A helical minibinder against a Brachymonas DUF302 protein

The binder covered a helical surface of a DUF302 domain-containing protein from Brachymonas. This surface mixed charged side chains, mostly basic, with nonpolar ones, and an 84-residue minibinder lay against it with two of its helices. All structures and outcomes here were computed rather than measured, so they are predictions of binding based on how a model judged the interface.

Target sequence: MPLPSYALTVELQRPLSAALADVRQALEAEGLQILHVVELQEGLMPQAPAQQLLALWAPPLADAMQAEPQLGALLPLGAYVVAVAPNHTHVALQDPMLLAAQTRNREVHKACKTLYVSLRRVVDRLMLGPPITF

Starting binder sequence: DDDEELAEKYLKAIWNLLEYIKKYLKKYRESGDSRDYELFIYFLQSAYDLAEIFEEEDPEDLEEVFEIIAQFEKADRKIRRRAR

Predicted complex (target, then binder):
């Protein structure tokens, strides 16, 4: 089944804690910030797997919001990191081209395209990351 | 200029992806390792997606990119036929 177009995703063959460290490092390397971590396990999602929701920020978003303030209703950019199995973690980063699709504002489009390149590099880093050692 | 910076950034990213496609196709042909094939397909799809988004920005340079992508897609079809 094709992956949904609303997210850039990668499957990491490592536990959640190691995957989260890799995700944080890749985001930082490409100039993104984690503004906040949202915990869903305590009372909001019964039987929840080990997981984190991340609220992401990057400088192009400031330009987009200045050009179109109501875009803020669709922000911050989300990321979801979840343990599928003990040594298998799923990572999903919101595809900023979904934001671009909501408007004809060219400044928003430029910002989203800039951000897409950065997020693509994040996923690339994660795909290439250190091999699992035996 | 933001437009010029964006164009340079996406072109560099695309060409880096094309090099990764080439690398992992070669590795897969040598190793038969399913991980190398997975990376080949990942970077092939990634390059196509990125090039498609930026097609309106630089159509002449992207024509060459799409021709190279098509060559790799042909190689993938040969691999899939053999694997059945």
């Amino acid at each position: 089944m094709p992956l949904p177009s609303y997210a850039l995703t990668v499957e990491l063959q490592r536990p959640l804690s190691a995957a989260l460290a890799d995700v944080r490092q890749a985001l930082e390397a490409e100039g993104l910030q984690i503004l906040h971590v949202v915990e869903l396990q305590e009372g909001l999602m019964p039987q929840a797997p080990a997981q984190q929701l991340l609220a992401l920020w990057a400088p192009p978003l400031a330009d987009a919001m200045q050009a179109e303030p109501q875009l803020g209703a669709l922000l911050p950019l989300g990321a979801y990191v979840v343990a599928v199995a003990p040594n298998h973690t799923h990572v999903a980063l919101q595809d900023p081209m979904l934001l671009a699709a909501q408007t004809r504002n060219r400044e928003v489009h430029k910002a989203c395209k800039t951000l897409y390149v950065s997020l693509r590099r994040v996923v690339d880093r994660l795909m290439l990351g250190p091999p699992i050692t035996f | 200029d933001d437009d010029e910076e964006l164009a340079e950034k996406y072109l560099k990213a695309i060409w880096n992806l094309l090099e990764y496609i080439k690398k992992y196709l070669k590795k897969y042909r040598e190793s038969g390792d399913s991980r190398d094939y997975e990376l080949f397909i990942y970077f092939l799809q990634s390059a196509y997606d990125l090039a498609e988004i930026f097609e309106e920005e630089d159509p002449e340079d992207l024509e060459e990119v799409f021709e190279i992508i098509a060559q790799f897609e042909k190689a993938d079809r040969k691999i899939r036929r053999r694997a059945r």

In the starting model, binder helix 2 ran along the site, from the target's Met97 and Lys113 at one end, past Tyr116 and Arg120, to Asp124, Met127 and Leu128 at the other. Binder helix 1 reached the target's Lys110 and Thr114 near its beginning and Leu128 farther along. Each step made one mutation in the binder and compared the result with the reference, meaning the best design up to that point. The starting design was the first reference.

Step 1 introduced L6F in helix 1, and the mutation was predicted to be neutral. The binder's Leu6 had rested against the target's Lys110, Lys113 and Thr114. Phenylalanine kept both lysines but no longer reached the threonine. The hydrocarbon stems of lysines can support an aliphatic or an aromatic neighbor, which may be why the larger ring made no difference. The reference stayed as it was.

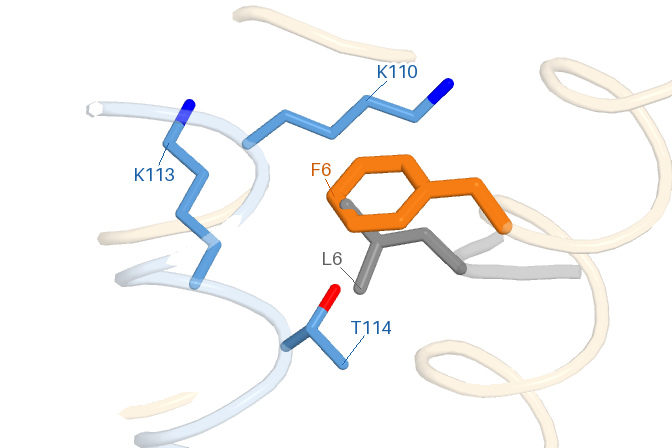
L6F beside the target's Lys110, Lys113 and Thr114, with the old side chain in gray, the new one in orange and the target's residues in blue. In every panel, a dashed line is a polar contact in that particular model; only those that persist from model to model count as bonds in the text.

In step 2, K9I left predicted binding essentially unchanged. Lys9 of binder helix 1 had only grazed the target's Thr114 and Arg121, whereas isoleucine settled against the target's Val117. Replacing a positive charge near an arginine with a nonpolar contact looked reasonable chemically, but it brought no evident benefit and was not kept.

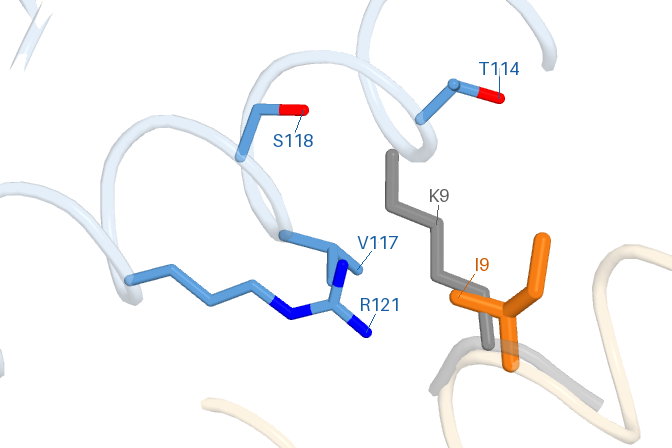
K9I with the target's Thr114, Val117, Ser118 and Arg121.

S46Q, in step 3, was predicted to destabilize the complex severely. Ser46, in the middle of binder helix 2, had lain against the target's Arg120 and formed a hydrogen bond with it. The glutamine variant could not be placed on the target with confidence, so its contacts were unknown. Glutamine can also form hydrogen bonds, which suggested that the difficulty was its greater length at a closely fitted spot. Serine was retained.

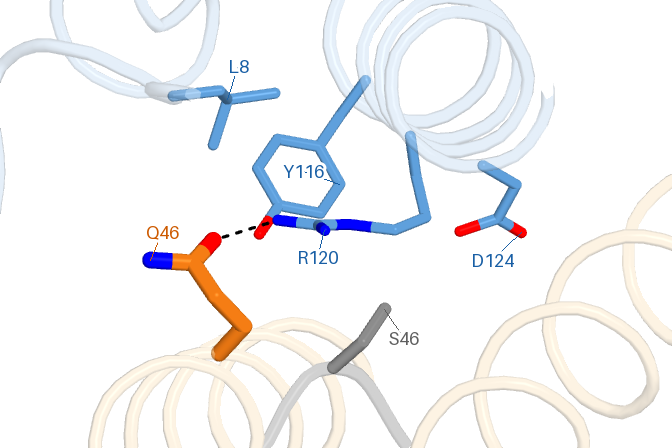
S46Q with the target's Leu8, Tyr116, Arg120 and Asp124.

Step 4 tested E57K, and this variant was expected to be a much weaker binder. Glu57 of binder helix 2 had formed a salt bridge with the target's Lys113. The model found no reliable arrangement for the mutant complex. The likely cause was charge reversal, which would remove an attraction and set one lysine opposite another. The mutation was discarded.

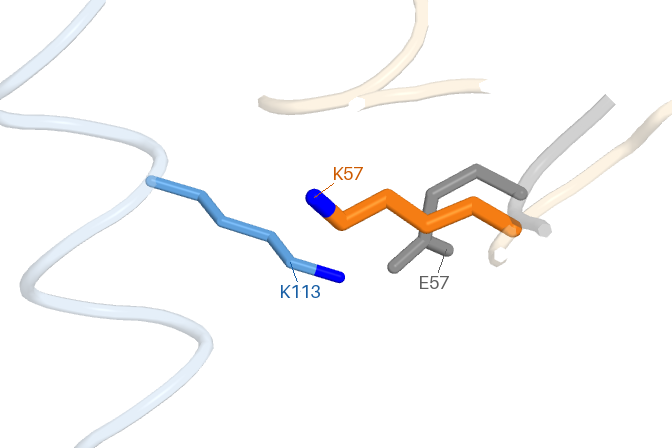
E57K near the target's Lys113, with the variant laid onto the earlier design's pose.

With L6Q in step 5, the predicted effect was negligible. Glutamine gave up the leucine's packing against the target's Lys110, Lys113 and Thr114, and formed a hydrogen bond to Thr114 instead. Since aliphatic, aromatic and polar side chains all fared alike, binder position 6 appeared to be a tolerant site at the rim of the interface. Leucine stayed.

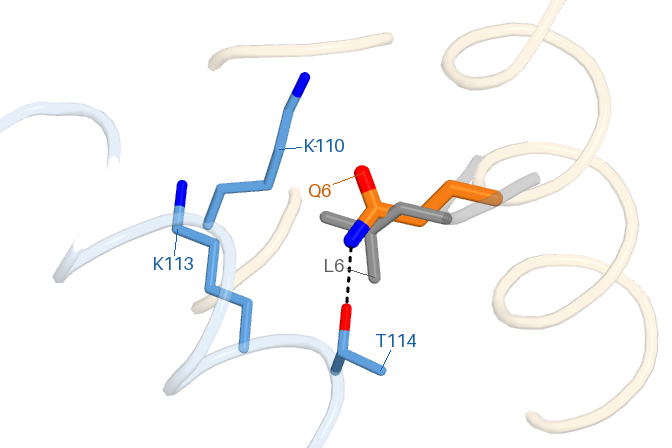
L6Q with the target's Lys110, Lys113 and Thr114.

The R35F variant of step 6 was predicted to bind worse. Arg35, early in binder helix 2, had made a hydrogen bond to the backbone of the target's Met127. Arginine is long and flexible and can donate to an exposed carbonyl, which a phenyl ring cannot do. Losing that bond was a plausible explanation, although the variant's position on the target was too uncertain to confirm it. Arginine was kept.

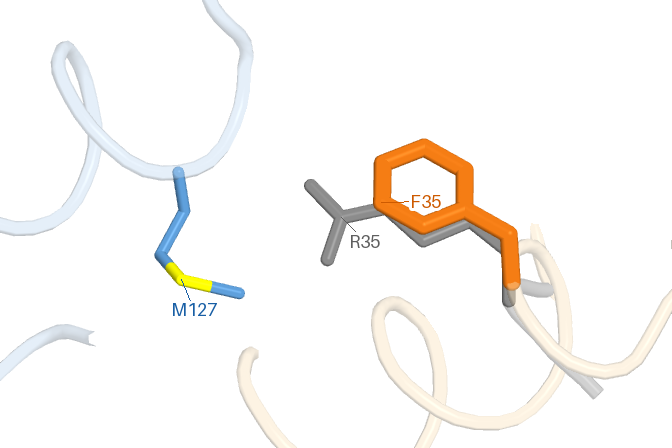
R35F beside the target's Met127.

Step 7 made K9T, which was predicted neither to help nor to harm binding. The original lysine had brushed the target's Thr114 and Arg121, and threonine made similarly faint contact with Val117 and Arg121. Together with the isoleucine result, this suggested that little depended on binder position 9. The starting design remained the reference.

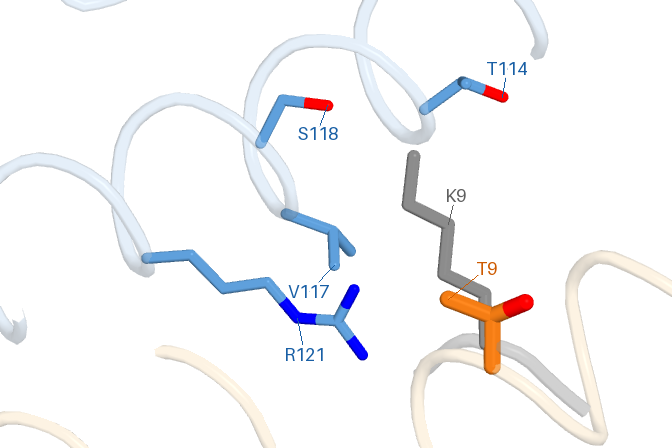
K9T with the target's Thr114, Val117, Ser118 and Arg121.

E57D followed in step 8 and was predicted to stabilize the complex. Like the glutamate before it, the binder's Asp57 formed a salt bridge with the target's Lys113, now from a side chain shorter by one methylene group. Farther along the interface, the binder's Ser46 gained a hydrogen bond to the target's Asp124. The shorter acid may have let helix 2 sit a little differently while preserving the charge pairing that lysine would have broken. The E57D design became the reference.

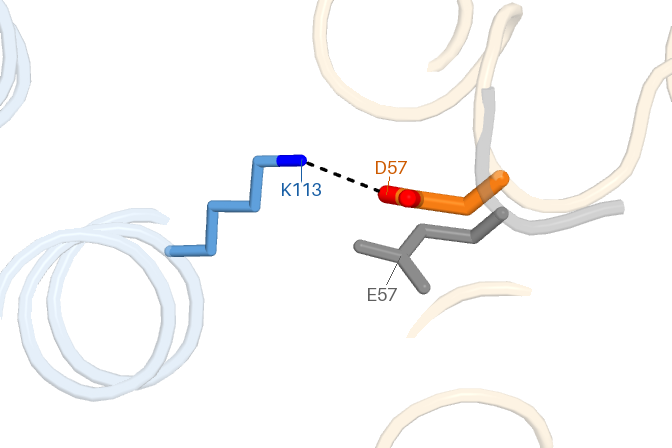
E57D beside the target's Lys113.

In step 9, Y42H was predicted to be neutral. Tyr42 of binder helix 2 had packed against the target's Val123, Asp124 and Met127, with hydrogen bonds to both the side chain and the backbone of Asp124. Histidine retained a hydrogen bond to Asp124 and the contact with Met127. In this background, a smaller polar ring apparently did enough of the tyrosine's work. It was not carried forward.

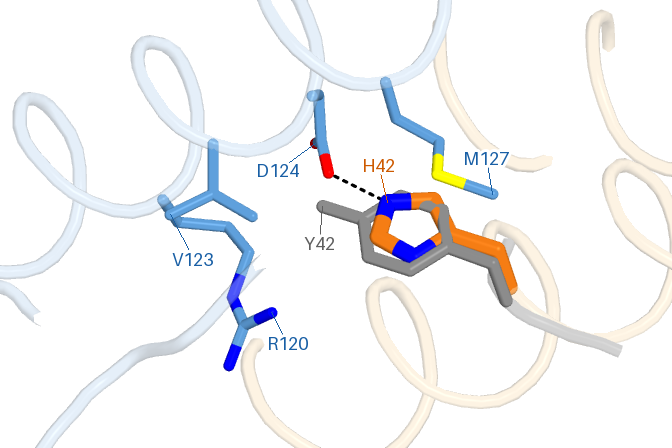
Y42H with the target's Arg120, Val123, Asp124 and Met127.

The predicted effect of L50Y, in step 10, was negative. Leu50 of binder helix 2 had rested on the target's Tyr116, and the new tyrosine extended to Val117 and Arg120 as well. The binder's Leu6 and Glu56 also picked up packing and a salt bridge, respectively, with the target's Lys113. However, the binder's Phe43 and Ser46 both lost their contacts with the target's Asp124. The bulky ring may have tilted the helix, enlarging the interface locally at the expense of the fit elsewhere. Leucine was retained.

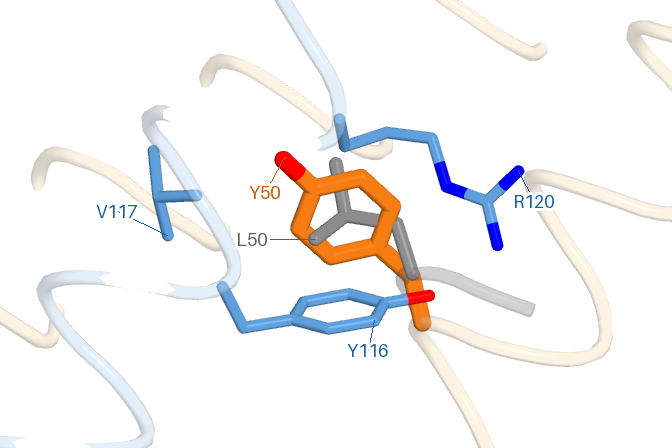
L50Y with the target's Tyr116, Val117 and Arg120.

Step 11 introduced D3A, which was predicted to be deleterious. Asp3, at the beginning of binder helix 1, had formed a salt bridge with the target's Lys110, and alanine made no lasting contact with the target. A salt bridge appeared between the binder's Glu56 and the target's Lys113 but evidently did not compensate. The charge pair at this end of the site seemed to be useful, and aspartate stayed.

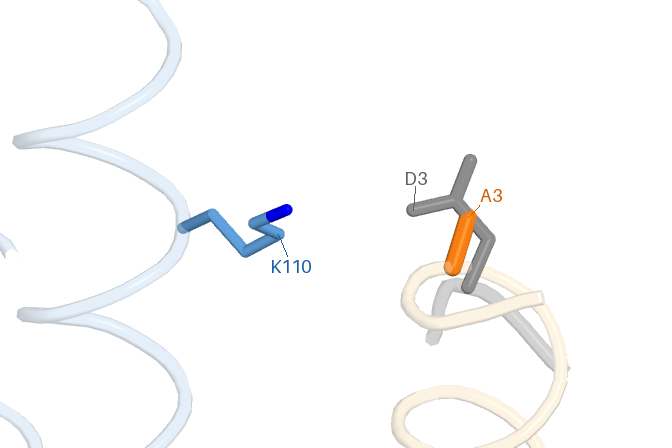
D3A near the target's Lys110.

F54V, in step 12, was expected to give a far weaker binder. In the starting model, Phe54 of binder helix 2 had lain against the target's Val117 and Lys113. No dependable complex emerged for the valine variant. Valine is much smaller and, being branched at the beta carbon, less suited to a helix, so it could have left a gap at the interface or disturbed the binder's own structure. The mutation was dropped.

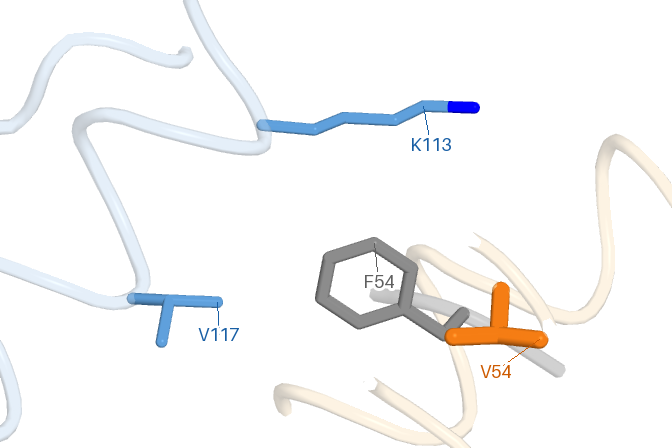
F54V with the target's Lys113 and Val117.

In step 13, the Y42L variant was predicted to bind worse. Leucine kept only the contact with the target's Met127, losing the tyrosine's packing on Val123 and Asp124 and its hydrogen bonds to Asp124. The binder's Phe43 came to touch Met127, while its Ser46 lost the hydrogen bond to Asp124. Because histidine had been tolerated in the same background, a polar ring able to bond with the aspartate appeared to matter more than nonpolar bulk. Tyrosine remained.

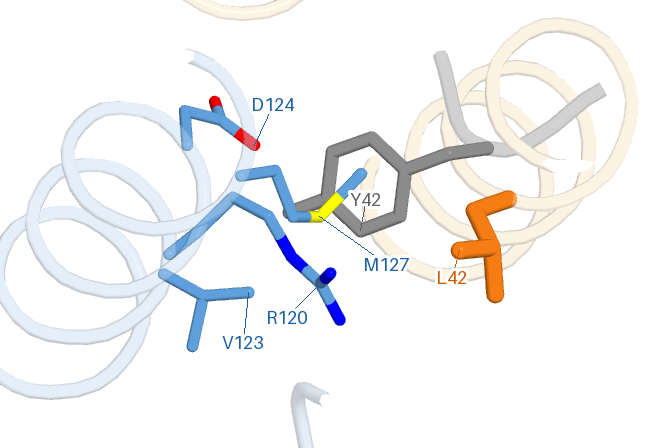
Y42L with the target's Arg120, Val123, Asp124 and Met127.

Step 14 made L17R, and the mutation was predicted to be strongly beneficial. Leu17 of binder helix 1 had scarcely reached the target's Asp124. Arginine formed a salt bridge with that aspartate and lay alongside the target's Arg120. Two arginines can pack together despite their like charges, particularly when a carboxylate is nearby.

Other contacts shifted too. The binder's Leu6 and Tyr10 packed against the target's Lys113, and Tyr10 made a hydrogen bond to its backbone. In exchange, the binder's Tyr20 left the target's Leu128, Phe43 left Asp124, and Ser46 no longer bonded to Arg120. The gain probably came from giving an acidic residue a complementary partner and engaging helix 1 more fully. The design carrying L17R+E57D became the reference.

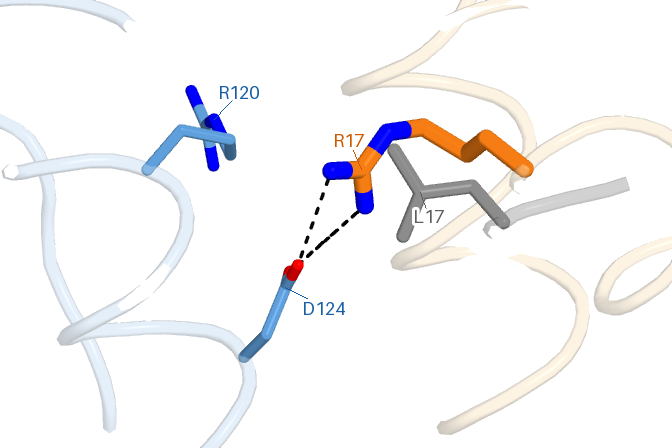
L17R with the target's Arg120 and Asp124.

D3G, in step 15, was predicted to destabilize the complex. As with alanine, the salt bridge to the target's Lys110 disappeared and nothing stable replaced it. Along binder helix 1, Lys9 lost its contact with the target's Val117 and Tyr10 came away from Lys113, although Phe54 on helix 2 regained contact with both. Glycine's flexibility may have loosened the helix, but the missing negative charge was the explanation common to both substitutions. Asp3 was kept.

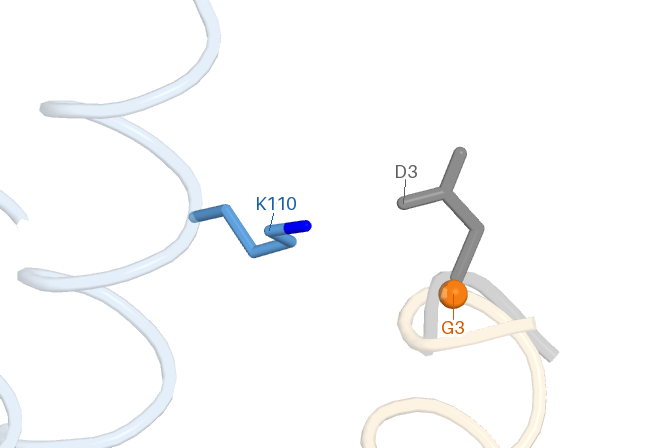
D3G near the target's Lys110.

Step 16 repeated Y42H on the reference containing Arg17, and the predicted effect was strongly negative. In this reference, the binder's Tyr42 had a hydrogen bond to the target's Arg120 in addition to its earlier contacts. Histidine still touched the target's Val123 and Met127 and bonded to Asp124, but lost the bonds to Arg120 and to the Asp124 backbone. The binder's Arg17 also stopped packing against Arg120, while its Phe43 returned to Asp124. The longer tyrosine seemed to have become part of a network with the two arginines, which would explain why a substitution tolerated in step 9 was now costly. The reference was unchanged.

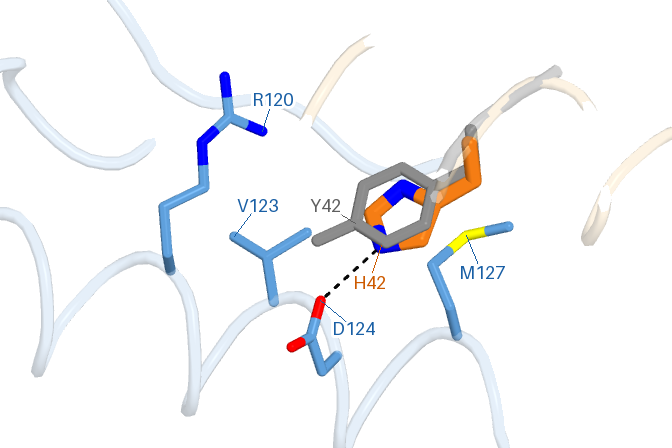
Y42H in the L17R+E57D background, with the target's Arg120, Val123, Asp124 and Met127.

With S46N in step 17, the design was expected to be a much weaker binder. Serine had simply packed against the target's Arg120, and asparagine added hydrogen bonds to Arg120 and Asp124. The binder's Tyr20 and Phe43 also recovered their contacts with the target's Leu128 and Asp124, respectively. However, the binder's Arg17 moved off Arg120 and came close to the target's Arg121, a like charge. The binder's Tyr42 lost its bond to Arg120, and Tyr10 its bond to the backbone of the target's Lys113. As suspected for glutamine, a larger side chain here appeared to disrupt the surrounding fit, even when it made hydrogen bonds of its own. Serine stayed.

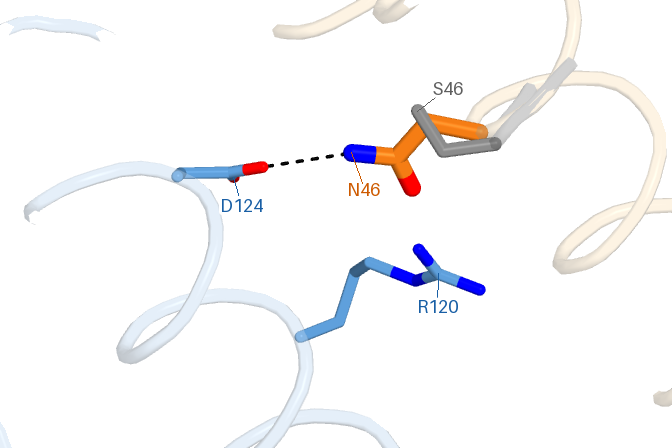
S46N with the target's Arg120 and Asp124.

The best design overall was L17R+E57D. Its interface was modelled with confidence, and it was predicted to bind far better than the starting design.

Final binder sequence: DDDEELAEKYLKAIWNRLEYIKKYLKKYRESGDSRDYELFIYFLQSAYDLAEIFEEDDPEDLEEVFEIIAQFEKADRKIRRRAR

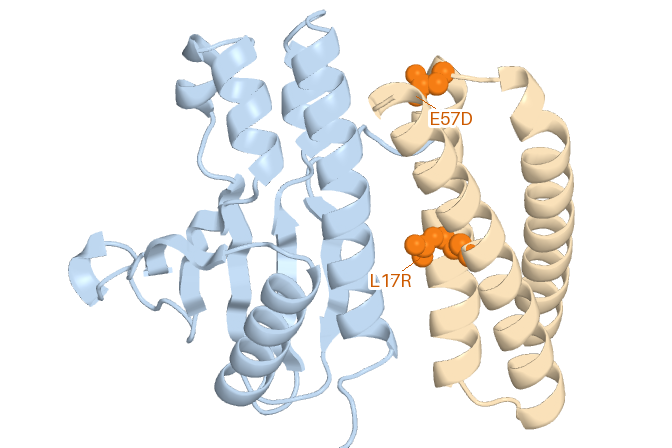
The whole final complex, with the target in pale blue, the binder in pale orange and the side chains changed by L17R+E57D as orange spheres.

Taken together, the predictions favored acidic binder residues opposite the target's lysines: aspartate at position 3 for Lys110, and aspartate over glutamate at 57 for Lys113. Around the target's Arg120 and Asp124, they favored arginine at binder position 17, tyrosine at 42 and a small serine at 46, with the binder's Asp49 also pairing with Arg120. Leucine was preferred to tyrosine at binder position 50, against the target's Tyr116, and arginine to phenylalanine at 35, by the backbone of Met127. Phenylalanine was strongly preferred to valine at 54, although it had no steady target contact in the final model. The binder's Tyr10, Tyr24, Leu39, Phe43, Ile53 and Glu56 also contacted the target but were not varied, while positions 6 and 9 tolerated every substitution tried.

The predictions argued against removing the acid at binder position 3, reversing the charge at 57, enlarging 46 or 50, and replacing Tyr42, especially once Arg17 was present. Added contacts or hydrogen bonds were not enough to improve predicted binding when they disturbed the arrangement around the target's Arg120 and Asp124.